Interviewer: The target is an RRM domain-containing protein from Amniota.

Target sequence: MASSSGTDVIQVTNVSPSASSEQMRTLFGFLGKIEELRLFPPDDSPLPVSSRVCFVKFHDPDSAVVAQHLTNTVFVDRALIVVPYAEVKQPTRVVVHKTAFES

Starting binder: KKRELLEKFEKLLEPLGIPKEDVKELMQNVIEKLKNNGYEDPDDVDSEDELFKFFIEVLEENPPKLPSPGYRAFLRILKKVYKRRKKKKKQ

Predicted structure:
Amino acid sequence: MASSSGTDVIQVTNVSPSASSEQMRTLFGFLGKIEELRLFPPDDSPLPVSSRVCFVKFHDPDSAVVAQHLTNTVFVDRALIVVPYAEVKQPTRVVVHKTAFES
Amino acid sequence: KKRELLEKFEKLLEPLGIPKEDVKELMQNVIEKLKNNGYEDPDDVDSEDELFKFFIEVLEENPPKLPSPGYRAFLRILKKVYKRRKKKKKQ
Repeated sequence: MASSSGTDVIQVTNVSPSASSEQMRTLFGFLGKIEELRLFPPDDSPLPVSSRVCFVKFHDPDSAVVAQHLTNTVFVDRALIVVPYAEVKQPTRVVVHKTAFES
Repeated sequence: KKRELLEKFEKLLEPLGIPKEDVKELMQNVIEKLKNNGYEDPDDVDSEDELFKFFIEVLEENPPKLPSPGYRAFLRILKKVYKRRKKKKKQ
């Protein structure tokens, strides 16, 4: 099914605190070419957390649609939740990640 | 570069719930599949899409003996990606 929204960004939640950004990049890289990936907290953070959140921007929005099928897939130790992420009029709770698509 | 794709495939299997010994067996089956198709080296494969096809075939032919929580979902998604990649190349 072709993407109806056109979004090229997904939000991945319920990510294991043991999962690295490299593992996430490898997994989602099989689904499509990744333009940018951010994992929060980052790999080098000493912050103890119960889960992580990952944002993935694909070159092709169709890849973002396919990636949502990974919802409920156990990766490392728990099931991922993968949803589309739209930046237009976004709540401020993810503002810390604002326009960080510069590299 | 295709060797790197093979290595990335291998690294994903254990996080997806496949035991380390089964990972070794699956990777041996990938190498055997390559040889049966006339390739001595992963980098000799004509395209990444063909290597991707071999990954899918090996996974289908060698299902895990014990339940693997992520295995079937990942296989299903690899098939979708492969079909989409082939469709785009024909255009």

Every structure and binding effect here is computed, not measured.

What does K11E/A73G do to the binder?

Designer: It is predicted to strengthen binding and becomes the incumbent. Position 11, in helix 1, reverses charge and shifts its faint contact from target E22 to T26. In helix 4, A73 rests against target T73, which glycine only grazes. These contacts don't explain the gain.

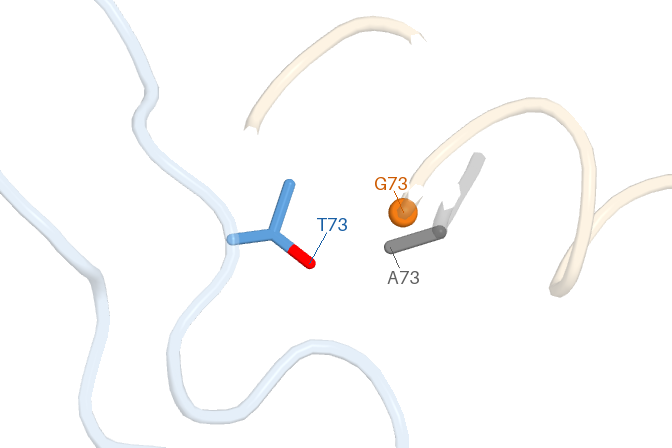
A73G beside target T73, with the old side chain gray, the new one orange and target residues blue. These views use one predicted model apiece and draw its polar contacts as dashes; a bond that most other predictions lack is treated as absent in the text.

Interviewer: What about L5Y/P15I?

Designer: It comes out far behind in the prediction. In helix 1, Y5 still meets target F30, while I15 keeps proline's contact with target F75 and backbone hydrogen bond to V76, adding Q23. But binder K8 and L12 lose target T26, and L12 loses F75, so the larger side chains may displace the helix.

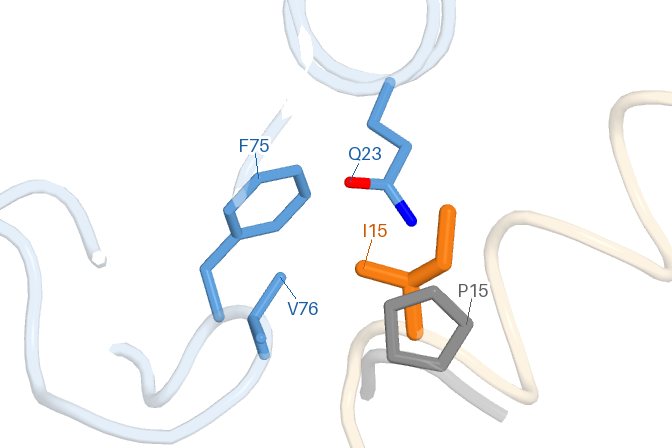
P15I with target Q23, F75 and V76.

Interviewer: And V81F/K88V, in helix 4?

Designer: That is predicted to weaken binding. F81 reaches target V66 as well as L31, but V88 gives up lysine's salt bridge to target D60, and binder L78 and K80 lose contacts. Either the missing charge or the bulky ring could be responsible.

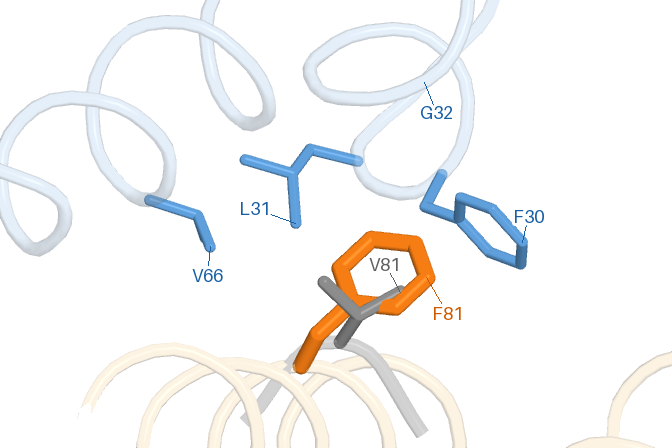
V81F among target F30, L31, G32 and V66.

Interviewer: How does L12Y/F52M fare?

Designer: It is predicted to be very harmful, with no reliable placement for the binder. In the incumbent, L12 nestles among target T26, L27, F30 and F75, and F52 in helix 3 also meets F30. Tyrosine may be too large for that spot, though losing the F52 ring could contribute.

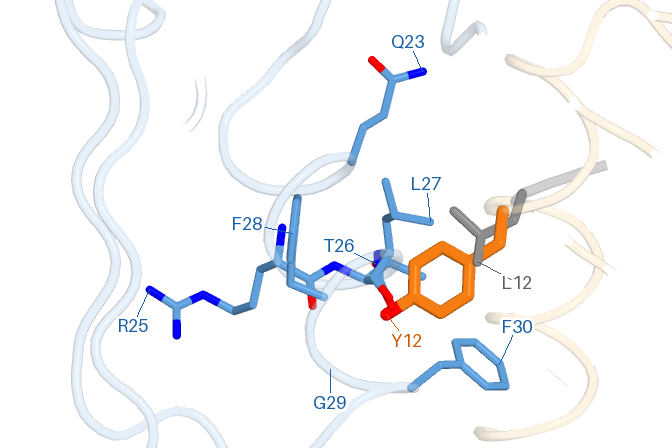
L12Y overlaid on the earlier design's pose, near target T26, L27 and F30.

Interviewer: What happens with P69G/K80M?

Designer: This variant comes out ahead in the prediction and takes over as incumbent. In a loop, G69 only brushes target V74, where proline sat snugly. In helix 4, M80 keeps lysine's contact with target H69 and adds V66. An uncharged, flexible chain plausibly suits that nonpolar neighbor, though glycine's freedom may also help.

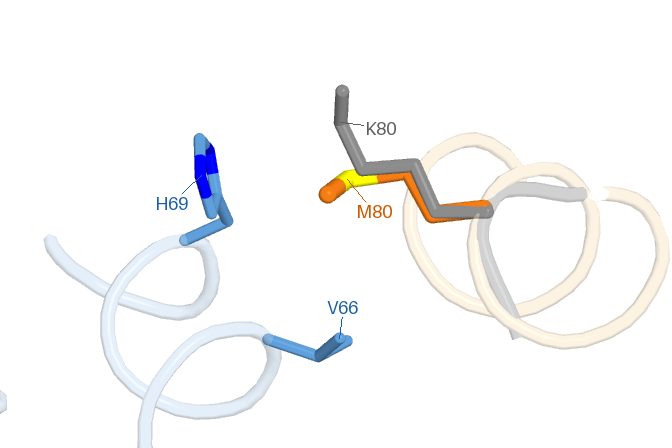
K80M with target V66 and H69.

Interviewer: And L16I/G73K?

Designer: The pair is predicted to weaken binding. I16 still touches target F75, and K73 leans on target T73 and hydrogen-bonds to the T71 backbone. Meanwhile binder F74 loses target F30, which may cost more than the new bond offers.

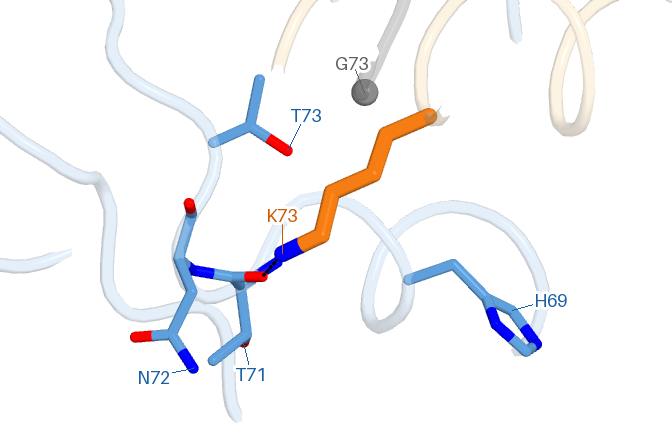
G73K with target H69, T71, N72 and T73.

Interviewer: What does P15L/L59M do?

Designer: It falls behind in the prediction. L15 retains target F75 and the V76 backbone bond and adds Q23, but neighboring binder L16 loses F75. Position 59, in helix 3, has no lasting target contact either way.

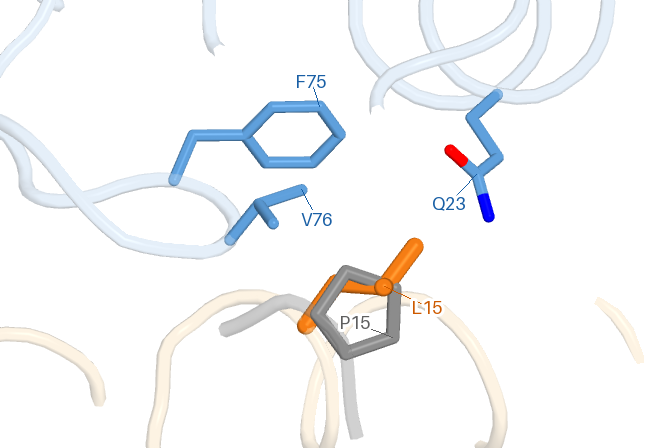
P15L with target Q23, F75 and V76.

Interviewer: How about L5Y/L16Q/I77V/M80L?

Designer: Together they are predicted to weaken binding greatly. Y5 keeps target F30, but polar Q16 only skims F75. The shorter V77 loses target L31 and V66, and L80 loses V66 too. Nonpolar contact thins along helices 1 and 4, probably explaining the drop.

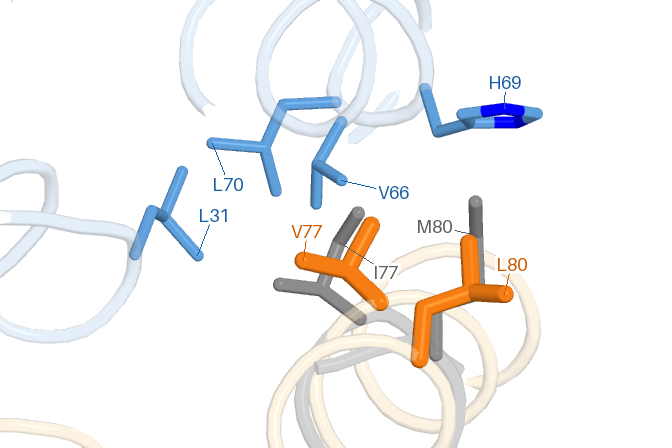
I77V and M80L with target L31, V66, H69 and L70.

Interviewer: And G70S/V81L?

Designer: That lands far behind in the prediction. In helix 4, S70 gains a hydrogen bond to the backbone of target V74, and L81 adds target V66 to L31. Added contacts don't explain a loss. Crowding is possible, since both larger residues tried at 81 belong to variants that trail.

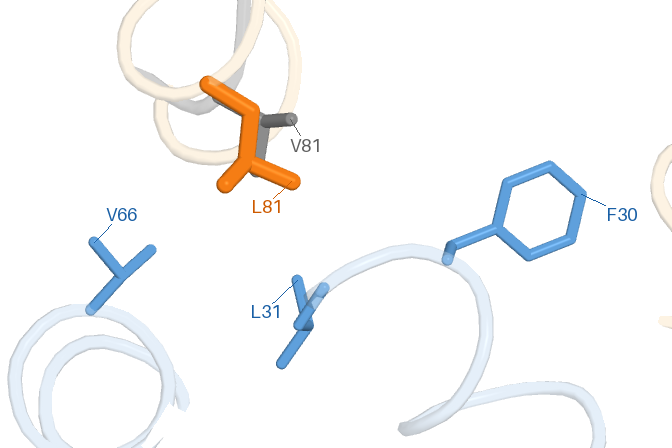
V81L with target F30, L31 and V66.

Interviewer: What comes of F55L/L78K?

Designer: It is predicted to be strongly harmful. Both original residues lie against target F30. L55, in helix 3, no longer reaches it, and K78 trades nonpolar contact for a hydrogen bond to its backbone. Binder K8 loses F30 as well. That ring seems to need a greasy cover.

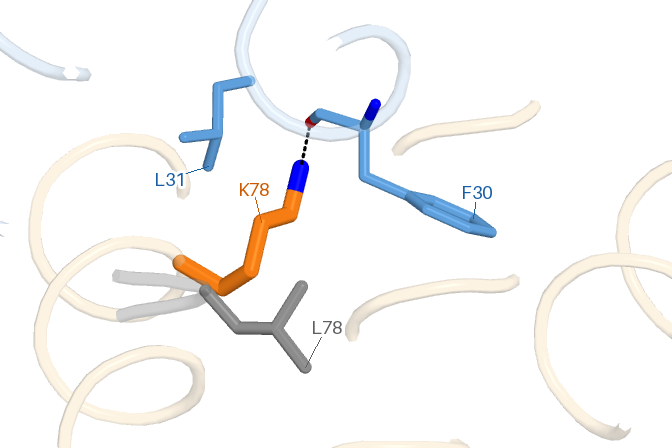
L78K with target F30 and L31.

Interviewer: What about E4I/L12I/L59M/K87R?

Designer: This set is predicted to strengthen binding and becomes the incumbent. I12 touches the same target residues as leucine: T26, L27, F30 and F75. Positions 4, 59 and 87 make no lasting target contact, and binder F55 slips away from F30. Isoleucine's branching may fit better, but the contacts single out no mutation.

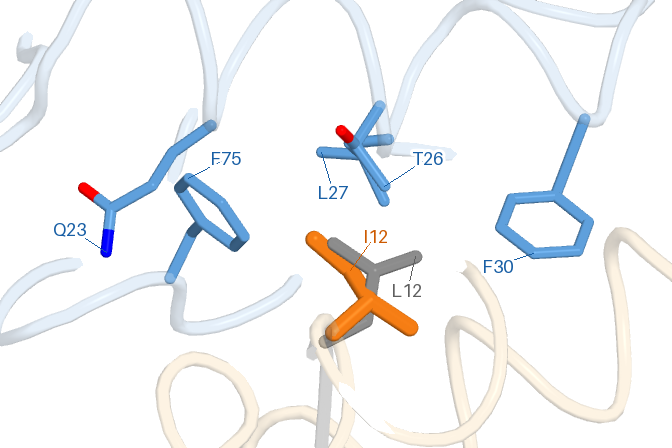
L12I among target Q23, T26, L27, F30 and F75.

Interviewer: And P15L/I77T?

Designer: It is predicted to be harmless, about level with the incumbent, which stays. L15 again adds target Q23 while binder L16 loses F75. The smaller, polar T77 keeps target H69 and L70 but loses L31. Binder F55 regains target F30, perhaps offsetting those losses.

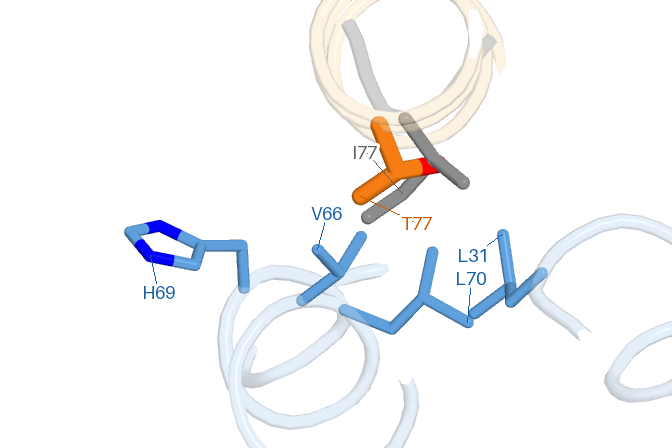
I77T with target L31, V66, H69 and L70.

Interviewer: How does F9H/I12K/L78E/K88P fare?

Designer: It comes out far behind in the prediction, and the binder's position becomes uncertain. F9, I12 and L78 all cover target F30, so their replacements likely bring polarity and charge to a nonpolar patch. Proline at 88 also cannot form lysine's salt bridges to target D60 and D62.

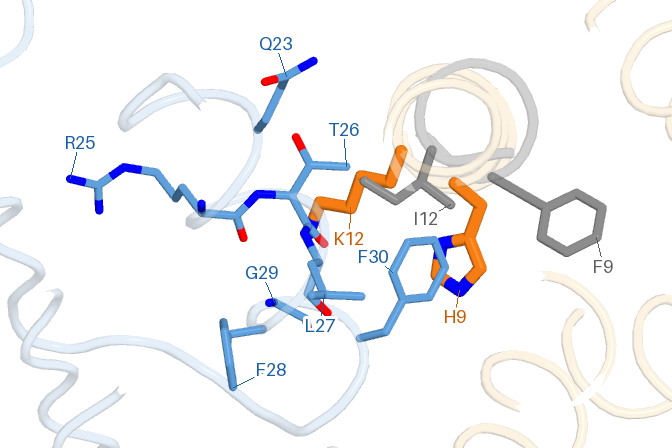
I12K and F9H overlaid on the earlier design's pose, near target T26, L27 and F30.

Interviewer: What about I12V/F74Y/M80R/R84F?

Designer: They are predicted to be harmful. The shorter V12 loses target F30 and F75. Y74 hydrogen-bonds to the target L27 backbone but leaves F30, and R80 bonds to target H69 but leaves V66. F84 forfeits the salt bridge to target D62. The new hydrogen bonds apparently don't repay those losses.

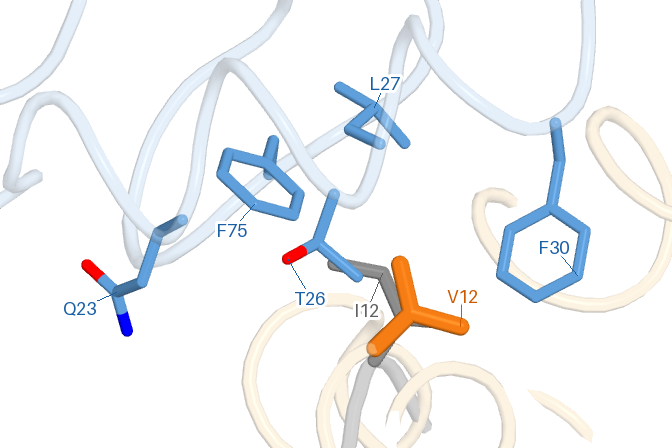
I12V among target Q23, T26, L27, F30 and F75.

Interviewer: And F55Y/F74H?

Designer: That is predicted to weaken binding sharply. Y55 loses an already faint contact with target F30. H74, smaller and more polar than phenylalanine, keeps F30 but loses target L27, and binder K88 loses its bridge to target D62. Both mutations may spoil a nonpolar environment.

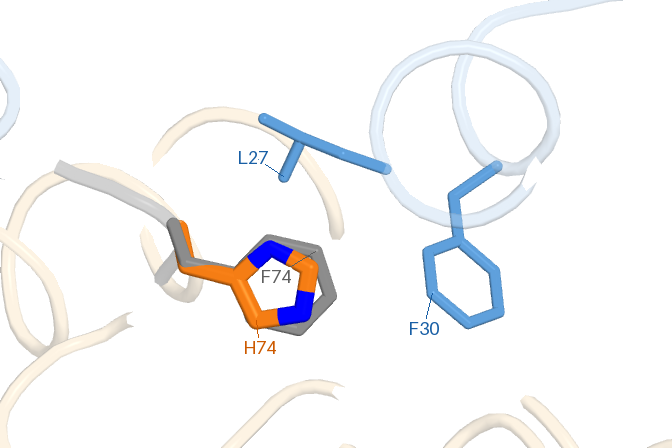
F74H with target L27 and F30.

Interviewer: What does I12N/L16D do?

Designer: It trails by a wide margin in the prediction, with no dependable binding arrangement. I12 and L16 both lie against target F75, and I12 also covers L27 and F30. Burying an amide and a negative charge there would probably cost them water partners without supplying replacements.

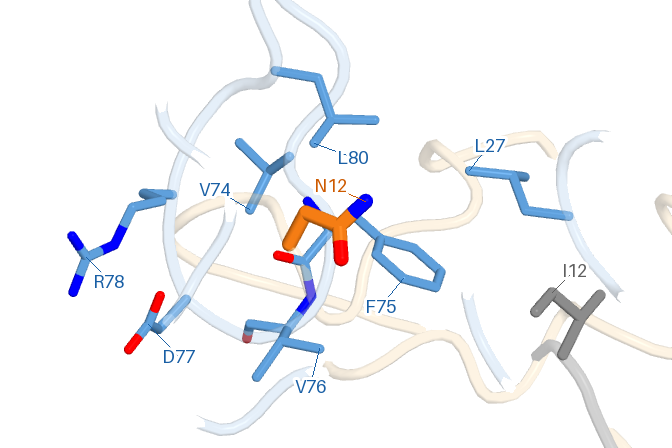
I12N overlaid on the earlier design's pose, near target L27, F75 and V76.

Interviewer: Which design is best overall?

Designer: The incumbent carrying E4I/K11E/L12I/L59M/P69G/A73G/K80M/K87R, which comes out far ahead of the start in the prediction, with a confidently modelled interface.

Final binder: KKRILLEKFEEILEPLGIPKEDVKELMQNVIEKLKNNGYEDPDDVDSEDELFKFFIEVMEENPPKLPSGGYRGFLRILKMVYKRRKRKKKQ

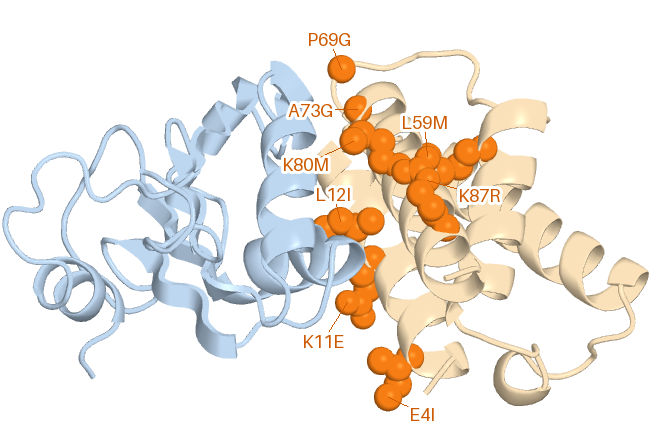
The final complex, with the target pale blue, the binder pale orange and side chains that differ from the start as orange spheres.

Interviewer: What does this target want from a binder?

Designer: The predictions favor nonpolar cover over target L27, F30 and F75. Binder L5, F9, I12, F52, F74 and L78 surround F30, with isoleucine or leucine suiting position 12. P15 and L16 hold target F75, alongside a backbone bond from position 15 to V76.

Along helix 4, they favor nonpolar I77, M80 and a compact V81 against target L31, V66, H69 and L70, though threonine at 77 is tolerated in one pairing. Positive R84 and K88 complement target D60 and D62, and glycine is favored at binder positions 70 and 73.

Mutations always come in groups here, so individual preferences are inferences. Still, the predictions argue against polar or charged residues at 12, 16 and 78, extra bulk at 5, 12 and 81, and trading nonpolar contact for a hydrogen bond.